Editing a helical minibinder against the CREB-binding protein bromodomain

The target was the bromodomain of human CREB-binding protein, a module that recognizes acetylated lysine. The binding site was a largely helical surface, with exposed aromatic and aliphatic side chains bordered by acidic ones.

Target sequence: FKPEELRQALMPTLEALYRQDPESLPFRQPVDPQLLGIPDYFDIVKNPMDLSTIKRKLDTGQYQEPWQYVDDVWLMFNNAWLYNRKTSRVYKFCSKLAEVFEQEIDPV

Starting sequence of the 66-residue minibinder: HLSFPQKLFRALRKFFRQMLAIREEAVERGLSRKEAKKFHDKASVKVRKDLRADLKEVEKEMEAQQ

The predicted pose of the binder on its target:
């Protein structure tokens, strides 16, 4: 896979997530546990991921294979589902983004 | 006859749906955070391997079109 081909094919799926307002807002930057008052975050989430990191990696050709991209997208969602309670705003927004992503990678 | 984005996305969607199913099973079992993480990590090994194999076939088909 060529990095530009990956970027052209995959970037629209990332942009679809960014367009979700308000659902993407908690995911547009790395989680800052001190700022958010969640000091146990890194005890539970060992490999943080967010939309800005994914975008930077995609823009700079850091994904050599498509599975690396979708792994990071999944990691971002799974971290949020793992850390947050099912009733929380962030958990519900995560589930919305996952629905959007699944539709954006529909082969039709 | 699917285009490159369509063939790529078929493989990615299959992976994503399988990962969602693994997560749903952990929820159905009522696993703790630690148990759910272990369950998901173990179950996802084959899913990730299958994705990589599917994507190698997509890449091979793209090269054949050149």
């Amino acid at each position: 896979f060529k990095p530009e081909e990956l970027r052209q094919a995959l970037m629209p799926t990332l942009e679809a997530l960014y367009r979700q307002d308000p659902e993407s807002l908690p995911f547009r930057q790395p989680v800052d546990p001190q700022l958010l008052g969640i000091p146990d975050y890194f005890d539970i989430v060992k490999n943080p991921m967010d939309l800005s990191t994914i975008k930077r990696k995609l823009d700079t050709g850091q994904y050599q294979e498509p599975w690396q991209y979708v792994d990071d997208v999944w990691l971002m969602f799974n971290n949020a589902w793992l850390y947050n309670r099912k009733t929380s705003r962030v958990y519900k927004f995560c589930s919305k983004l996952a629905e959007v992503f699944e539709q954006e990678i529909d082969p039709v | 006859h699917l285009s490159f984005p369509q063939k790529l996305f078929r493989a990615l969607r299959k992976f994503f749906r399988q990962m969602l199913a693994i997560r749903e099973e952990a929820v159905e079992r009522g696993l703790s955070r630690k148990e759910a993480k272990k369950f998901h990590d173990k179950a996802s090994v084959k899913v990730r391997k299958d994705l990589r194999a599917d994507l190698k076939e997509v890449e091979k088909e793209m090269e054949a079109q050149q």

Structures and outcomes alike were computed rather than measured, with each binding change reflecting how a predictive model rated that variant's interface.

At the start, the binder's first helix laid F9, L12, F16 and L20 along a hydrophobic strip that included target V70, W74, W81 and I105. Its second helix covered target W67 and reached L82 and Y83. Each round modified the incumbent, the best design up to that point, and was judged against it.

Round 1 combined R13→E with Q66→E and was predicted to destabilize the complex slightly. Binder R13, in the first helix, had formed a salt bridge with target E102 and a hydrogen bond to its backbone. Glutamate lost both and placed a negative charge near target D106, while binder R17 also lost its bridge to E102. Position 66, at the binder's end, made no lasting contact in either form. Charge repulsion was therefore a plausible cause, though the edits were not separated. Neither was kept.

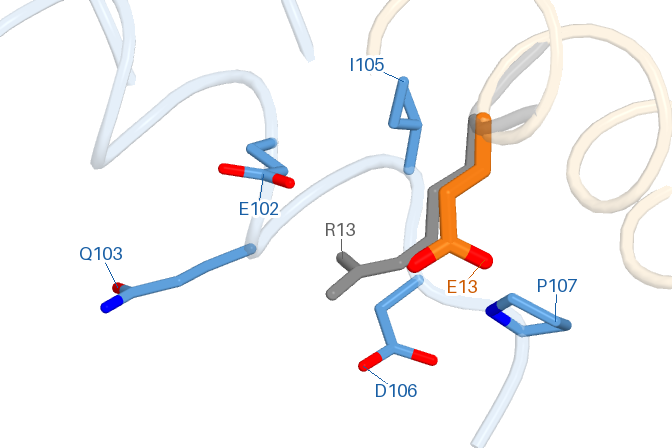
R13→E near target E102, I105 and D106, with the old side chain in gray, the new one in orange and target residues in blue. In every panel, a dashed line is a polar contact in that particular model; the discussion ignores those that don't recur across predictions.

In round 2, R23→H and H40→Q together were expected to enhance affinity. On the binder's first helix, H23 stayed against target W74 and W81 but gave up the arginine's hydrogen bond to Y91. On the second, Q40 exchanged the histidine's contacts with target W74 for a hydrogen bond to N78, a pairing that suits two amides. Binder V27 also came to rest on target K86. The gain could not be assigned to either edit alone, and both entered the incumbent.

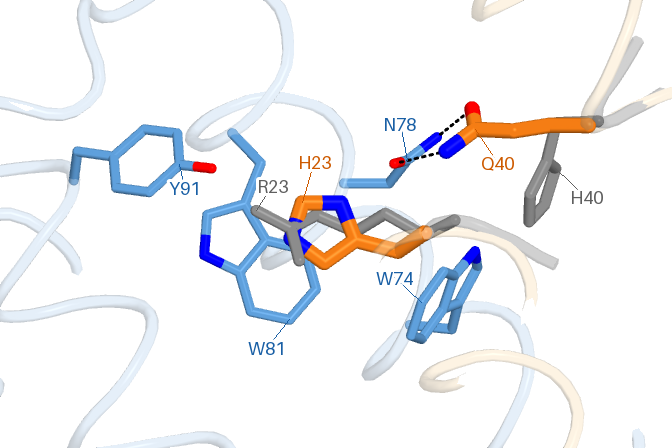
R23→H and H40→Q with target W74, N78, W81 and Y91.

Round 3 introduced L51→F and A53→E into the second helix, with a predicted reduction in affinity. Binder F51 retained target W67 and also reached V70, while position 53 remained outside the interface. However, binder L12 traded target P66 for I105, and binder R13 lost its polar bonds to E102. The larger ring may have disturbed the seating of the first helix. The pair was discarded.

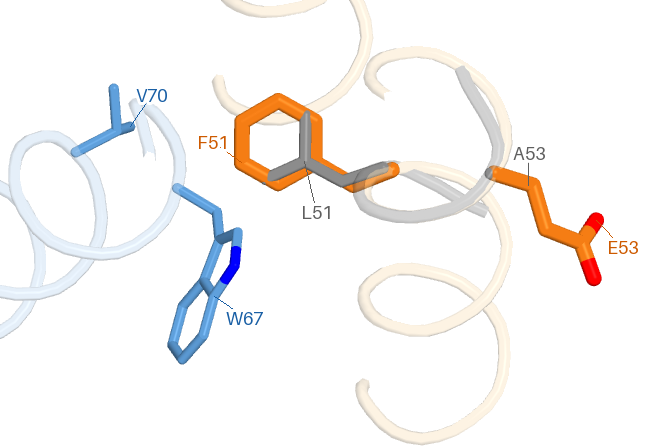
L51→F and A53→E, shown with target W67 and V70.

H1→Q, in round 4, was predicted to stabilize the complex slightly. Neither residue at the binder's amino terminus touched the target consistently, so the contacts offered no explanation. Q1 was carried forward with H23 and Q40.

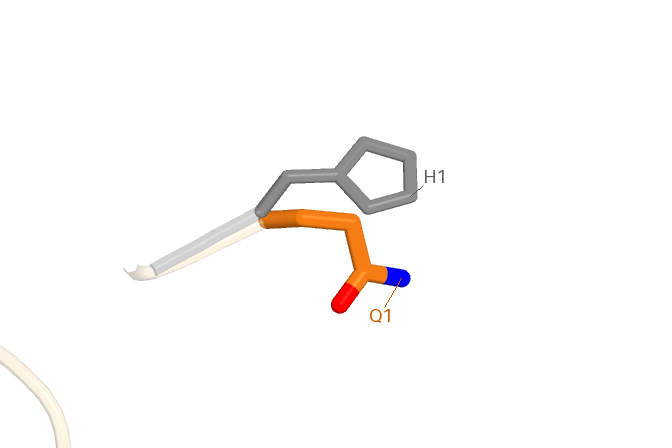
H1→Q, with no target residue near enough to be drawn.

Round 5 tested R13→K, which was expected to leave affinity about the same. Lysine lay against target E102 and I105, replacing the arginine's polar bonds to E102 with a salt bridge to D106. This acidic patch seemed to accept either positive side chain. The incumbent retained arginine.

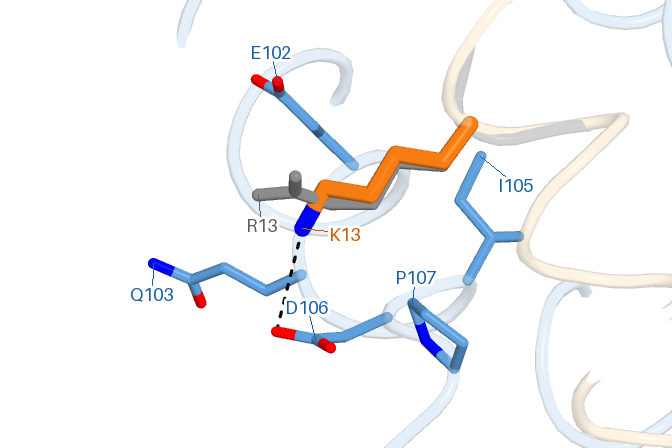
R13→K beside target E102, I105 and D106.

The edits of round 6, F16→M and H23→Q, were predicted to destabilize the complex. Binder F16 had nestled among target W74, F77, A98, F101, E102 and I105, whereas methionine gained V70 but let go of A98 and E102. Binder Q23 kept target W81 and hydrogen-bonded to Y91, but both it and binder L20 lost W74. Flexible chains may have fitted this aromatic surface less well than rings, although their separate effects were unknown. Neither edit was retained.

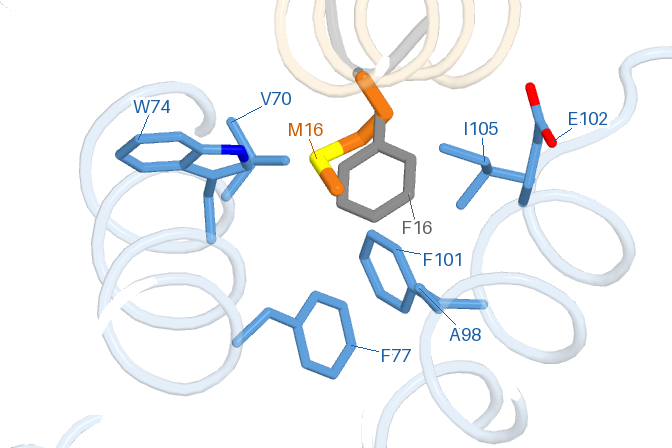
F16→M among target V70, W74, F77, A98, F101, E102 and I105.

Round 7 paired F4→V with H23→F, and affinity was expected to fall. Early in the binder's first helix, V4 lost the contact with target F1, while F23 met the same tryptophans as histidine had. Farther away, binder L55 left target P66, binder E59 lost its hydrogen bond to F1, and the binder's R13 salt bridge moved from E102 to D106. This round alone could not show which edit was responsible, and the incumbent stood.

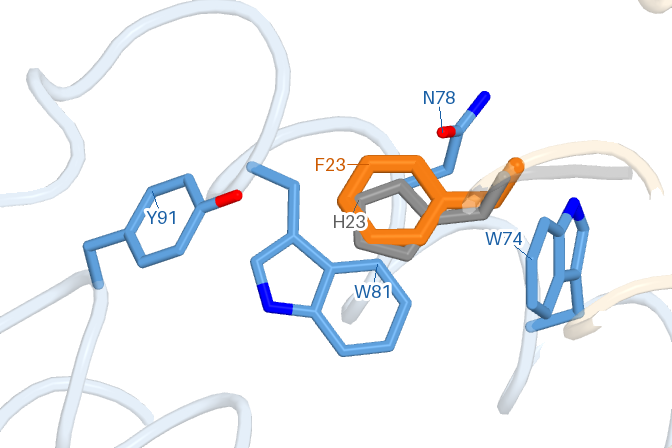
H23→F with target W74, N78, W81 and Y91.

In round 8, F9→I was predicted to destabilize the complex greatly. The binder's phenylalanine had spanned target T13 and I105, but isoleucine reached only I105. Nearby, binder Q6 and R10 both came away from target P107. Hydrophobicity alone appeared insufficient here, perhaps because a shorter, branched side chain could not support this part of the first helix as a broad ring did. F9 stayed.

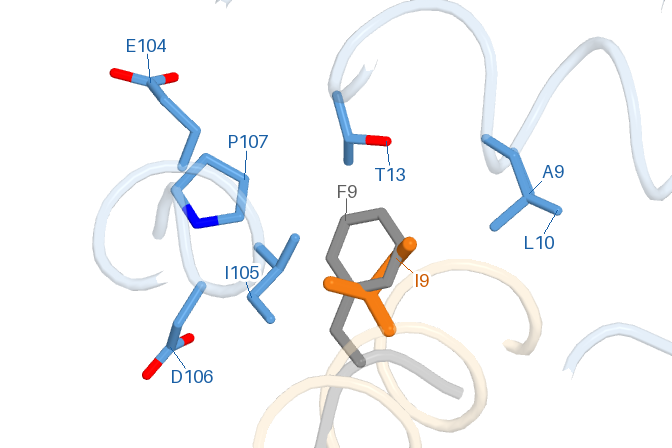
F9→I near target A9, L10, T13, I105 and P107.

E59→Y followed in round 9 and was expected to reduce affinity. Late in the binder's second helix, tyrosine turned a close approach between like charges into a hydrogen bond with target E65. It still touched target F1 but lost the hydrogen bond to its backbone, and binder Q6 and R10 again left target P107. These losses may have outweighed the relief of repulsion, and the edit was dropped.

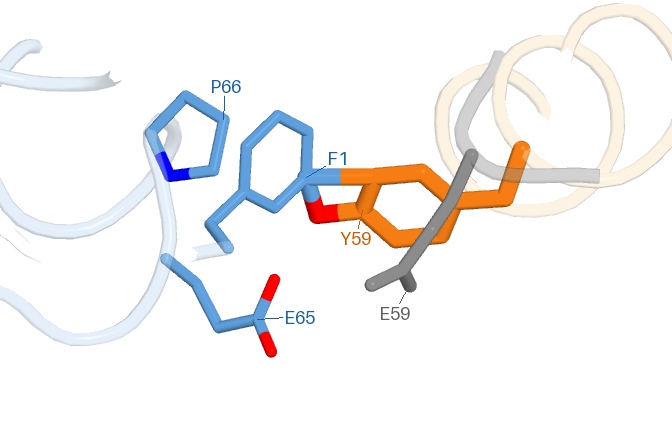
E59→Y beside target F1, E65 and P66.

Round 10 made the edit R33→Y, with little predicted effect on the stability of the complex. From the binder's second helix, arginine had touched target I44 and Y83 and hydrogen-bonded to the backbone of L82 and Y83. Tyrosine kept only I44, suggesting that those bonds added little net benefit. The incumbent was unchanged.

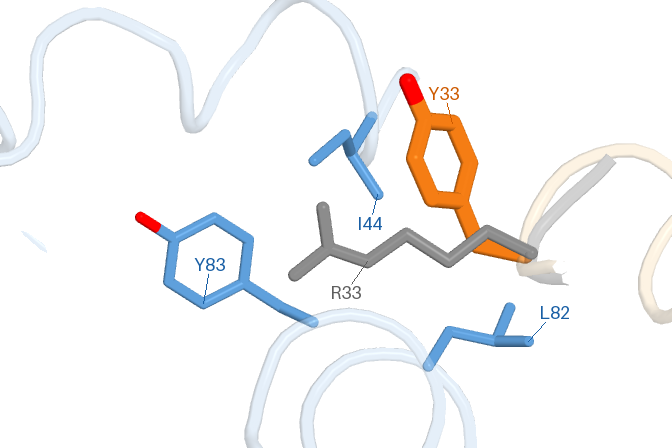
R33→Y with target I44, L82 and Y83.

With R13→K and E57→N in round 11, expected affinity again held level. Binder K13 formed a salt bridge with target D106, this time preserving the hydrogen bond to the E102 backbone. Position 57, in the second helix, had no regular partner before or after. The result fitted a tolerance for either basic residue at position 13, and neither edit was adopted.

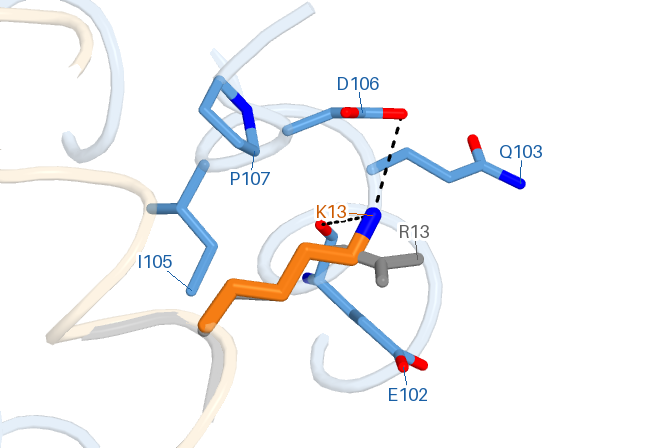
R13→K alongside target E102, I105, D106 and P107.

Round 12 tried F4→V alone, which was predicted neither to stabilize nor to destabilize the complex appreciably. Valine settled against target A9, and binder L8 took up the contact with target F1. The edit was not kept, but its neutrality implicated H23→F, alone or in combination, in the loss of round 7. Histidine's smaller, polar ring may have suited that position better.

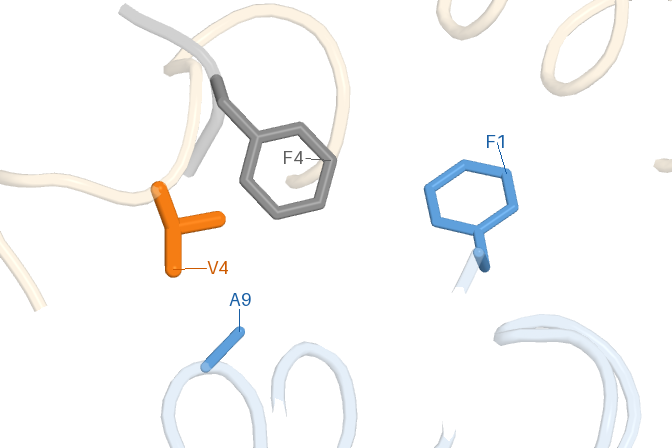
F4→V with target F1 and A9.

For L12→F and E59→K in round 13, no clear change in affinity was expected. Binder F12 added target L10, Y69 and I105 to the leucine's contacts with P66 and V70. Binder K59 removed the like-charge pairing with target E65 but lost the hydrogen bond to F1, and binder R13 shifted from E102 to D106. Gains and losses may have cancelled, and the pair was set aside.

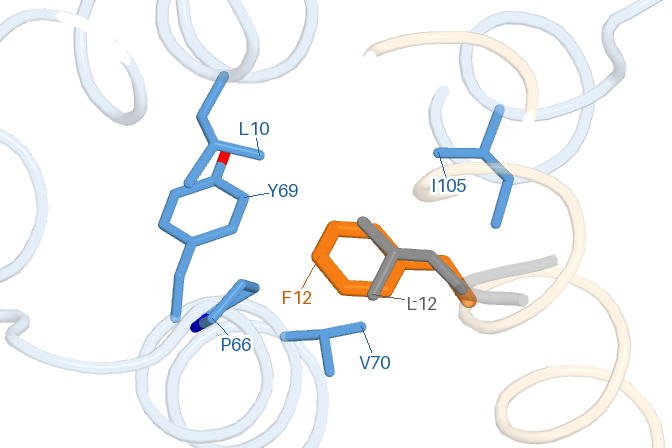
L12→F among target L10, P66, Y69, V70 and I105.

Round 14 joined K7→L to R13→K and was predicted to stabilize the complex. Binder K13 again bridged to target D106, while position 7, also in the first helix, made no persistent contact as either residue. Because R13→K alone had been neutral, the gain pointed to L7 or to the combination. Leucine might have steadied the helix, but the contacts did not explain the result. Both edits were kept.

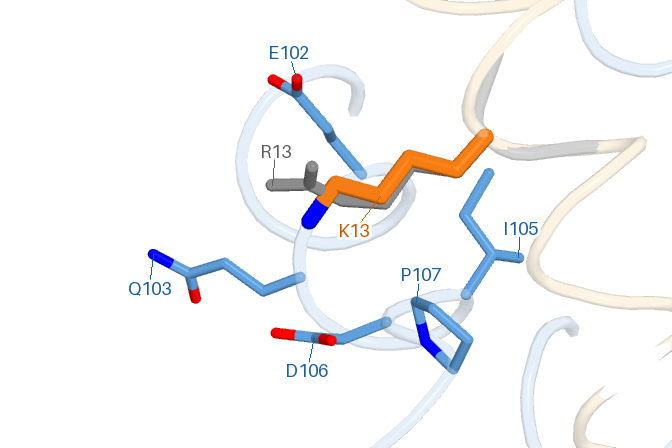
R13→K near target E102, Q103, I105 and D106.

The best design overall thus carried H1→Q, K7→L, R13→K, R23→H and H40→Q. Its interface was modelled with confidence, and together the edits were expected to enhance affinity greatly over the start.

Final sequence: QLSFPQLLFRALKKFFRQMLAIHEEAVERGLSRKEAKKFQDKASVKVRKDLRADLKEVEKEMEAQQ

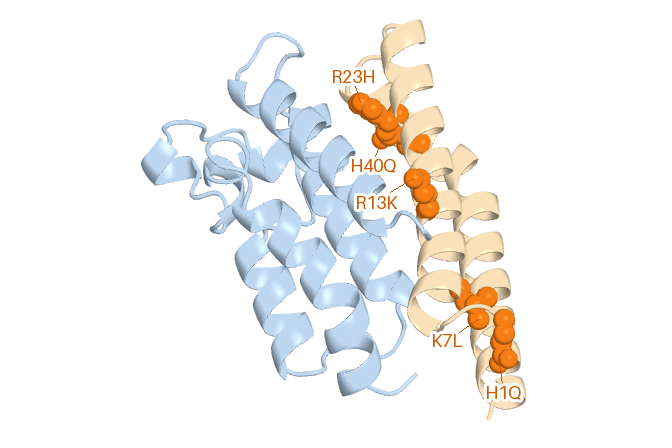
The final complex, with the target in pale blue, the binder in pale orange and side chains that differ from the start as orange spheres.

Against this target, the predictions favored a hydrophobic first helix, with binder F9 spanning target T13 and I105 and, on less direct evidence, binder F16 among W74, F77 and F101. They favored arginine or lysine at binder position 13, facing target E102 and D106, and the binder pair H23 and Q40, which met the target's tryptophans and N78. In the second helix, they supported keeping binder L51 on target W67 and binder E59 at the backbone of F1. Binder positions 4 and 33 tolerated the replacements tried, while Q1 and L7 accompanied gains without steady contacts. The clearest change to avoid was isoleucine at binder position 9, followed by tyrosine at 59. Paired edits also cast doubt on an acid at 13, methionine at 16, glutamine or phenylalanine at 23, and phenylalanine at 51.